Engineer: The target is an HTH hxlR-type domain-containing protein: MSRSHTRVTEALRDEACPVTEVLDRVAGKWSIGILIAAAHGPVRFTELERAINGISRRMLTLNLRRLERDGLLVRTVYPTVPPKVEYSLTPMAQELHASLTGLVSWAERHRSAIAEARATYDTAAEQRPDTGRTGPGPAQASASHQQVAGS

The starting design is a 93-residue minibinder: SIQDIVDRYRRRIKRLFRRIERDPDGDLDRYRSEFIDFLSDFQTAVSDLLEENADDPDEQANIIEIAAFFLNLIIPLFELLMRQVERHRRRRQ

Computed backbone of the complex, before any changes:
Amino acid sequence: MSRSHTRVTEALRDEACPVTEVLDRVAGKWSIGILIAAAHGPVRFTELERAINGISRRMLTLNLRRLERDGLLVRTVYPTVPPKVEYSLTPMAQELHASLTGLVSWAERHRSAIAEARATYDTAAEQRPDTGRTGPGPAQASASHQQVAGS
Amino acid sequence: SIQDIVDRYRRRIKRLFRRIERDPDGDLDRYRSEFIDFLSDFQTAVSDLLEENADDPDEQANIIEIAAFFLNLIIPLFELLMRQVERHRRRRQ
């Protein structure tokens, strides 16, 4: 009898990532800043406190515990004198950050190319190949002329 | 602050995601339109915050980085949720 009464959440669970749970765990008020600050290597509490504008020590402590509990950070205690404590991304969080870095890297690599493509399109639209303005008629070999003259 | 903006928009998008989960037979085009409106509103809020901090390049960089992280998370999550809903519909047919 579960065919037509099956709740969407049960059906989605068989094939799906729990989207709202990921959102809650990753996008908390302070979570993104902490994850970004820890993305480039292990960090100490005081480094995080300085990197995240406006966070209190109590809020940082609570959020670090939450991120650790949720599997996004690892707290590592090194047996030095005095002991050193560092926080770093788990493999799961590193994977997420790598996805985000890939998009940012793509955007940075292509920002100039997009700007050049837009400029090329806009220049061609102004000249309209069949207007003759610049060679209509003419074969336009040098669509390049030129002149442009100023703008 | 950027953290306050992210927290507000996280709550808003969570409500949209929950509605989609609870009503998978709903109007997918409306859900997409609501998501686009969400993105536009978020972009405007971030833009306004960047203008408020025009004299602080370090804070502008921080705002951009956090906003980009949030968007890069939210957009694929929305797409994943919509794929899940579409798959669910096909199985009922």

How does it sit?

Analyst: The structures and outcomes here are all computed predictions, not measurements, and real binding may differ. The binder uses its first and third helices. On helix 1, Asp4 forms a salt bridge with target Lys29, while Arg10 and Lys14 pair with target Asp24. Helix 3 lays Phe69, Phe70, Leu73 and Leu77 across a hydrophobic target surface that includes Val19, Leu23, Val26, Ile32 and Leu100.

Engineer: Binder Leu73 rests against target Val26 and Ala27. Would Leu73Trp bind less well than the starting design?

Analyst: Yes, it is predicted to bind less well, so leucine stays. The variant has no reliable modelled placement. The bulky indole may not fit where the two proteins meet.

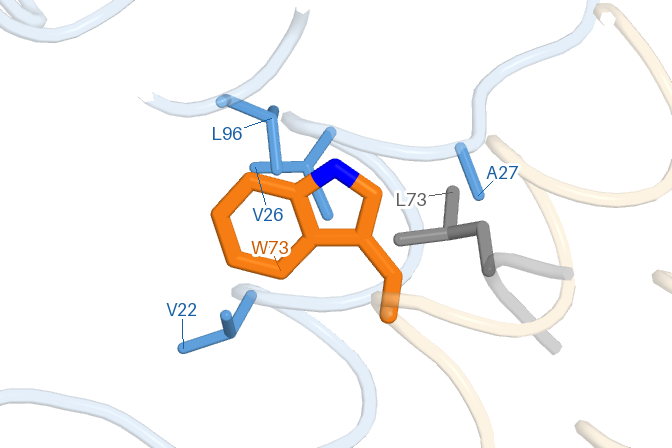
Leu73Trp is shown with the old side chain in gray, the new one in orange, and target Val22, Val26, Ala27 and Leu96 in blue. In every panel, a dashed line is a polar contact in that particular model; the description keeps to bonds found in a majority of the models.

Engineer: Leu81, on binder helix 3, only grazes target Val19. How does Leu81Met compare with the current lead?

Analyst: It probably matches it and is not kept. Methionine settles against target Val19, binder Leu73 reaches target Leu100, and binder His88 meets target Val8, but the added contacts bring no clear benefit.

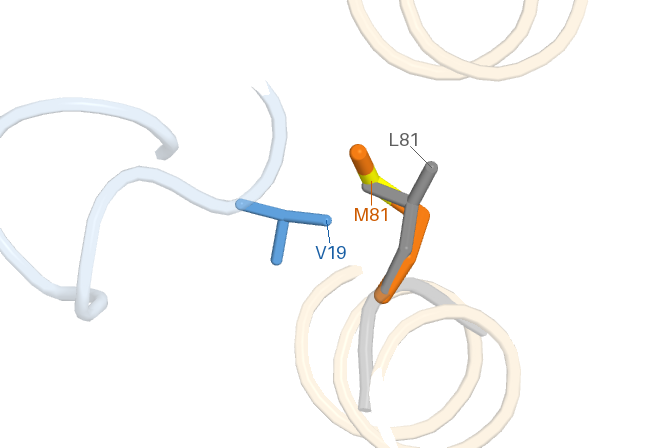
Leu81Met is shown beside target Val19.

Engineer: On helix 3, Ile66 touches target Ile32, while Gln84 contacts target Leu12 and hydrogen-bonds to the backbone of target Cys17. Is Ile66Thr/Gln84Lys an upgrade?

Analyst: No, a predicted downgrade, and the pair is dropped. How it would dock is uncertain. Threonine may weaken a hydrophobic contact, or lysine may disturb the hydrogen bond, but the trial cannot separate these effects.

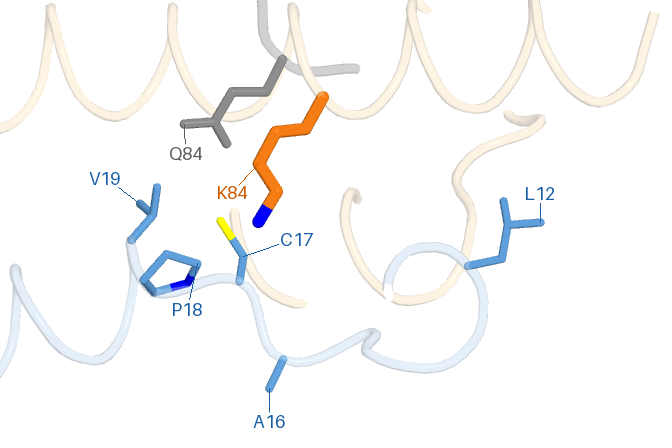
Gln84Lys is shown with target Leu12, Ala16, Cys17, Pro18 and Val19.

Engineer: Gln84Leu alone replaces that same glutamine beside target Leu12 and Cys17. Would it bind less well?

Analyst: No, it is expected to bind about as well, and the current lead stands. Leucine lies against target Glu15 and Ala16 instead, and binder Leu73 gains target Leu100. The hydrogen bond seems dispensable here, perhaps because new packing compensates.

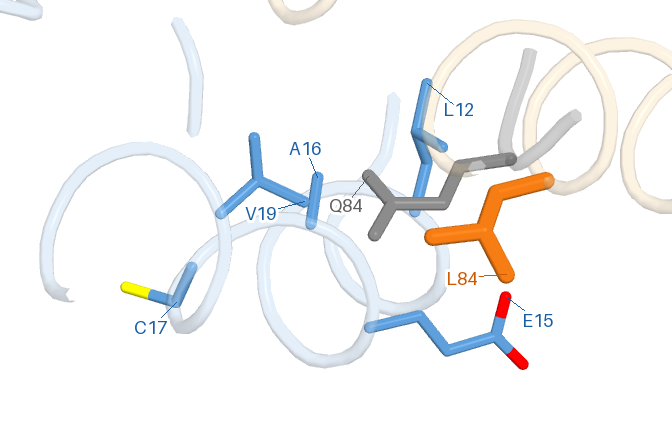
Gln84Leu is shown with target Leu12, Glu15, Ala16, Cys17 and Val19.

Engineer: Besides its salt bridge to target Asp24, binder Arg10 leans on target Leu23 and Ala27 and hydrogen-bonds to the latter's backbone. Evaluate Arg10Pro.

Analyst: It probably underperforms the current lead, so arginine remains. No dependable complex emerges. Proline can supply neither the charge nor the hydrogen bond, and it likely distorts helix 1.

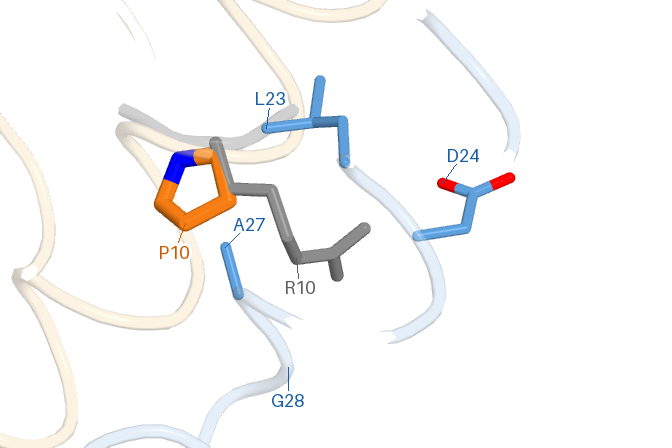
Arg10Pro is laid onto the earlier design's pose, near target Leu23, Asp24, Ala27 and Gly28.

Engineer: Binder Phe69 spans target Val26, Ile32, Ile36 and Leu100. Is Phe69Val an upgrade?

Analyst: No, it is computed to be a downgrade and is set aside. Its position on the target is unresolved. Valine is still hydrophobic, but presumably too short to bridge the residues that the ring reaches.

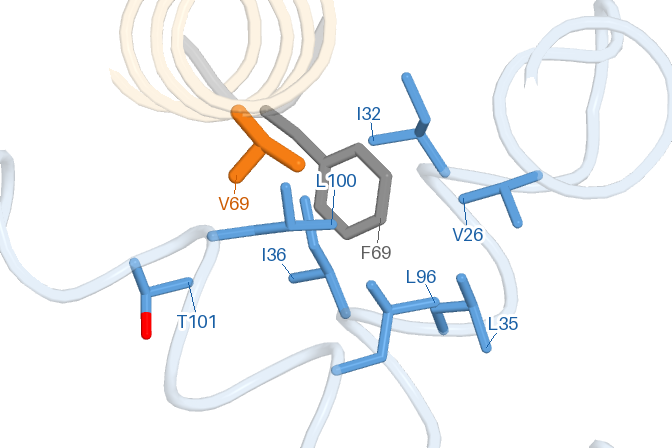
Phe69Val is shown among target residues including Val26, Ile32, Ile36 and Leu100.

Engineer: Gln3, early in helix 1, contacts target Lys29 and Trp30, and Glu65, on helix 3, contacts target Ile36. Would Gln3His/Glu65Ala bind less well?

Analyst: No, it is predicted to bind better and becomes the current lead. His3 sits against target Trp30 and Ile52, Ala65 only skims target Ile36, and binder Leu73 picks up target Leu100. The histidine ring may suit its neighbors, or removing a charge beside an isoleucine may help. Neither mutation can be credited alone.

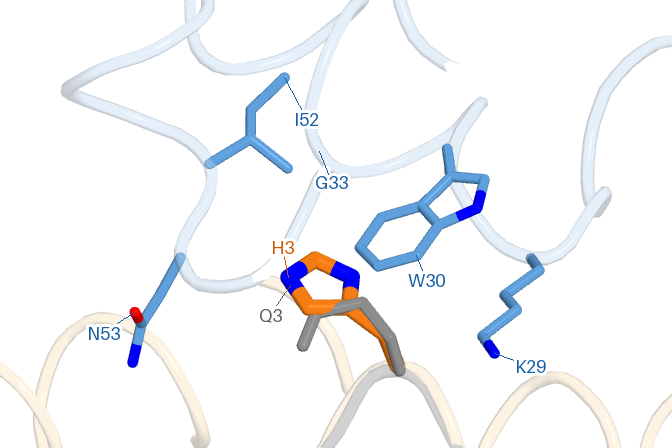
Gln3His is shown with target Lys29, Trp30, Gly33, Ile52 and Asn53.

Engineer: Binder Phe70 covers target Ala27 and Ile32. How does Phe70Ile fare?

Analyst: It probably falls far below the current lead, which keeps phenylalanine. The variant cannot be placed with confidence. Target Ala27 is small, so a broad ring may fill space above it that isoleucine leaves empty.

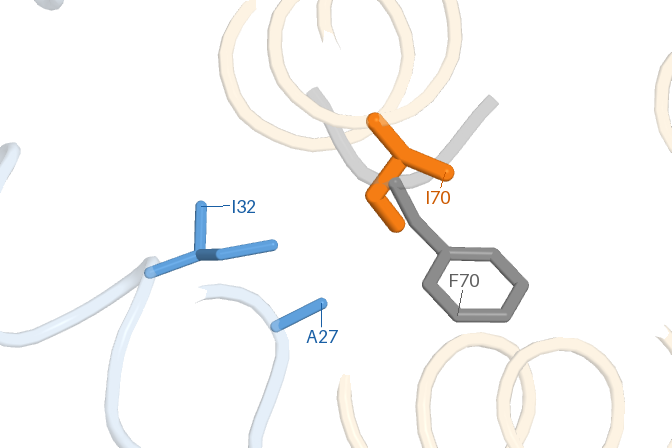
Phe70Ile is shown beside target Ala27 and Ile32.

Engineer: Pro76, within binder helix 3, has no lasting contact with the target. Is Pro76Met an upgrade?

Analyst: Yes, a predicted upgrade, and it is carried forward. Methionine merely brushes target Leu100, so contacts explain little. Proline lacks the backbone NH used in helical hydrogen bonding, and replacing it plausibly steadies the helix that carries the hydrophobic face.

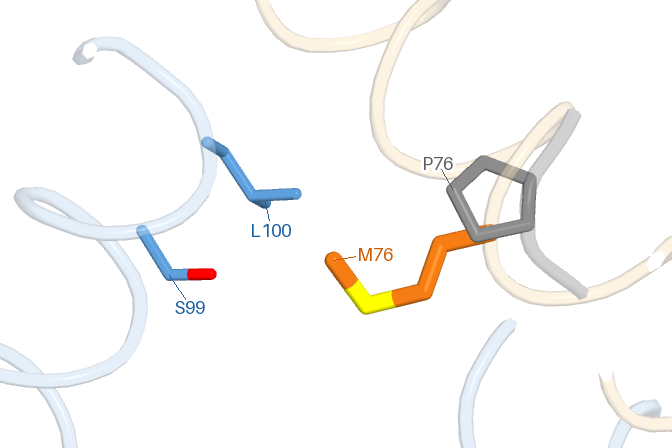
Pro76Met is shown near target Ser99 and Leu100.

Engineer: Binder Leu73 now touches target Val26 and Leu100. Would Leu73Trp bind less well in this background?

Analyst: Yes, the prediction is that it binds far less well, and leucine is retained. Again there is no trustworthy bound arrangement. A loss in both backgrounds suggests that the site lacks room for tryptophan.

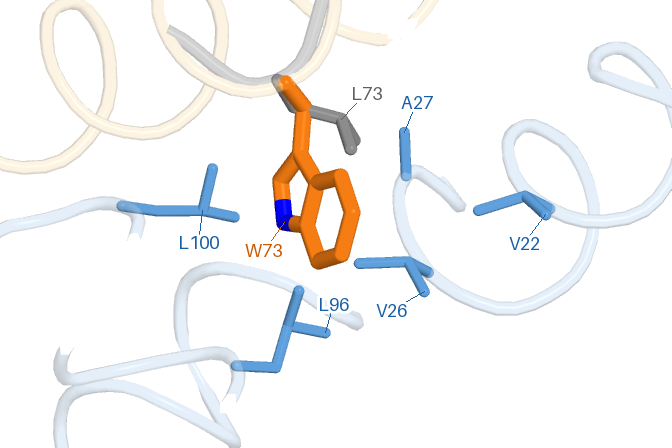
Leu73Trp is laid onto the earlier design's pose, with target Val22, Val26, Ala27, Leu96 and Leu100.

Engineer: A turn further along, binder Leu77 nestles among target Val19, Val22 and Leu23. Evaluate Leu77Tyr.

Analyst: It probably underperforms the current lead by a wide margin and is discarded. Its contacts cannot be read reliably. Tyrosine likely forces a larger ring and a polar hydroxyl into a snug aliphatic patch.

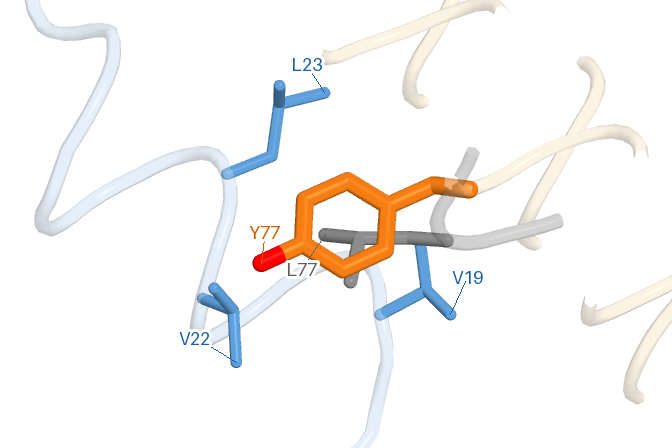
Leu77Tyr is shown with target Val19, Val22 and Leu23.

Engineer: Binder Phe69 now contacts target Val26, Ile32, Ile36, His97 and Leu100. Is Phe69Tyr an upgrade?

Analyst: Yes, a modelled upgrade, and it joins the current lead. Tyrosine gives up target Val26, keeps the others, adds target Thr101 and hydrogen-bonds to target His97. Together with the valine result, this suggests that the site favors an aromatic ring's reach and offers a partner for a hydroxyl at its tip.

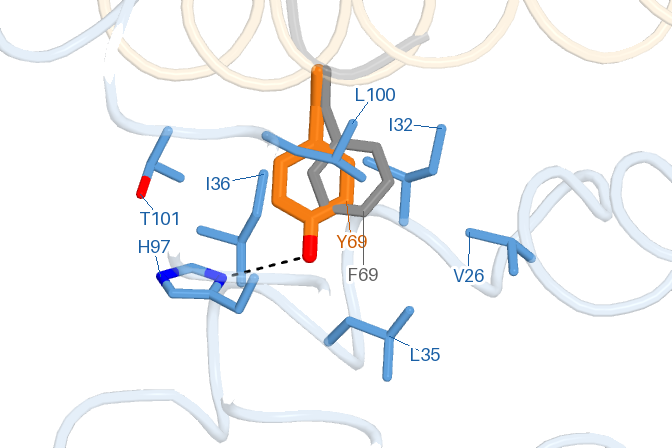
Phe69Tyr is shown among target residues including Ile32, Ile36, His97, Leu100 and Thr101.

Engineer: Glu21, on helix 1, makes only glancing contact with target Thr9, Leu12, Pro18, Val19 and Thr20. Would Glu21Gln bind less well?

Analyst: No, its predicted binding is about the same, so glutamate stays. Glutamine loses target Thr9 and remains just as loosely engaged with the rest. The charge seems to matter little at this edge.

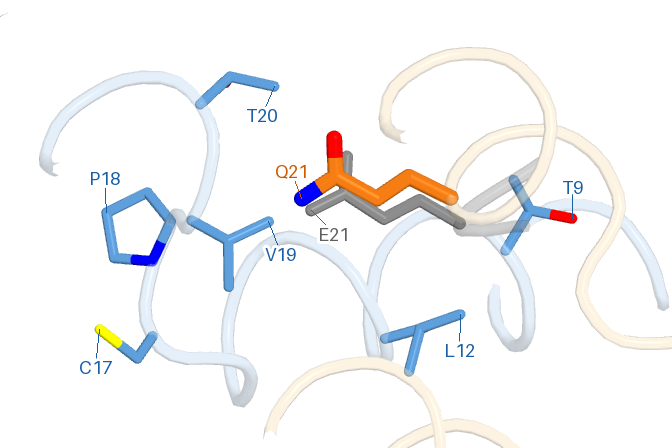
Glu21Gln is shown near target residues including Thr9, Leu12, Pro18, Val19 and Thr20.

Engineer: Gln43, on binder helix 2, makes no consistent contact with the target. How does Gln43Arg compare?

Analyst: It probably outperforms the current lead and takes its place. Arginine makes no steady contact either. Elsewhere, binder Gln84 regains its hydrogen bond to the backbone of target Cys17, which had lapsed, and binder His3 loses target Ile52. These shifts do not clearly explain the gain.

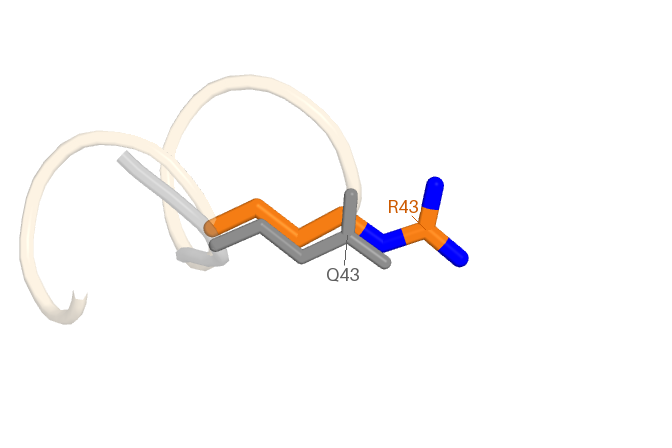
Gln43Arg is shown with no target residue close enough to draw.

Engineer: Binder Ile66 rests on target Ile32, and binder Leu81 now sits against target Val19. Is Ile66Phe/Leu81Ile an upgrade?

Analyst: No, a large predicted downgrade, and neither mutation is kept. Phe66 touches target Ile32 and Gly33, Ile81 still meets target Val19, and binder Gln84 loses its bond to target Cys17. The ring may crowd the target, or beta-branched isoleucine may unsettle helix 3, but either mutation could be responsible.

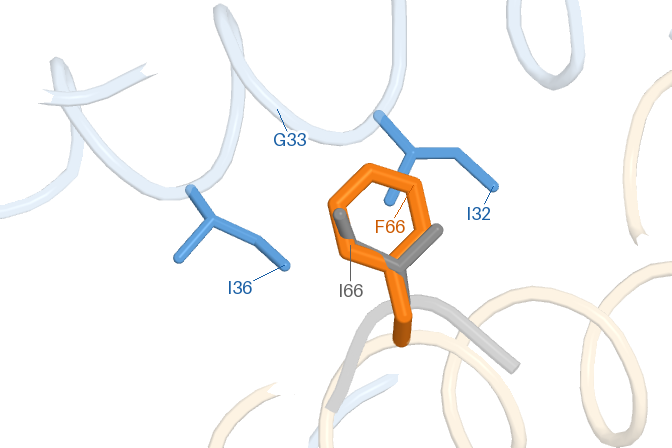
Ile66Phe is shown with target Ile32, Gly33 and Ile36.

Engineer: Which design is best overall?

Analyst: The one carrying Gln3His/Gln43Arg/Glu65Ala/Phe69Tyr/Pro76Met. It is predicted to do far better than the start, and its interface is modelled with confidence. Its sequence is: SIHDIVDRYRRRIKRLFRRIERDPDGDLDRYRSEFIDFLSDFRTAVSDLLEENADDPDEQANIIAIAAYFLNLIIMLFELLMRQVERHRRRRQ

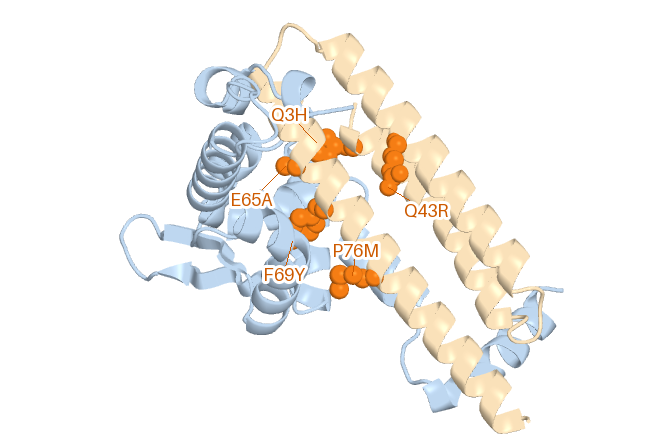
The final complex is shown with the target in pale blue, the binder in pale orange, and side chains that differ from the start as orange spheres.

Engineer: What does this target want from a binder?

Analyst: The predictions favor a closely fitted hydrophobic face on binder helix 3. That means an aromatic ring at 69, preferably tyrosine to reach target His97, and phenylalanine at 70 over target Ala27 and Ile32. Leucine suits both 73, against target Val26 and Leu100, and 77, among target Val19, Val22 and Leu23.

On helix 1, the favored design keeps complementary charges, with Arg10 and Lys14 facing target Asp24 and Asp4 facing target Lys29, though of these only Arg10 is probed by a trial. Binder His3 and Ala65 are favored as a pair. Met76 and Arg43 suggest that binder positions with little or no target contact also deserve attention.

The predictions argue against replacing the rings at 69 and 70 with smaller branched side chains, putting bulky aromatics at 73 or 77, and having proline within either contacting helix. Keeping isoleucine at 66 looks prudent, although that evidence comes only from paired mutations.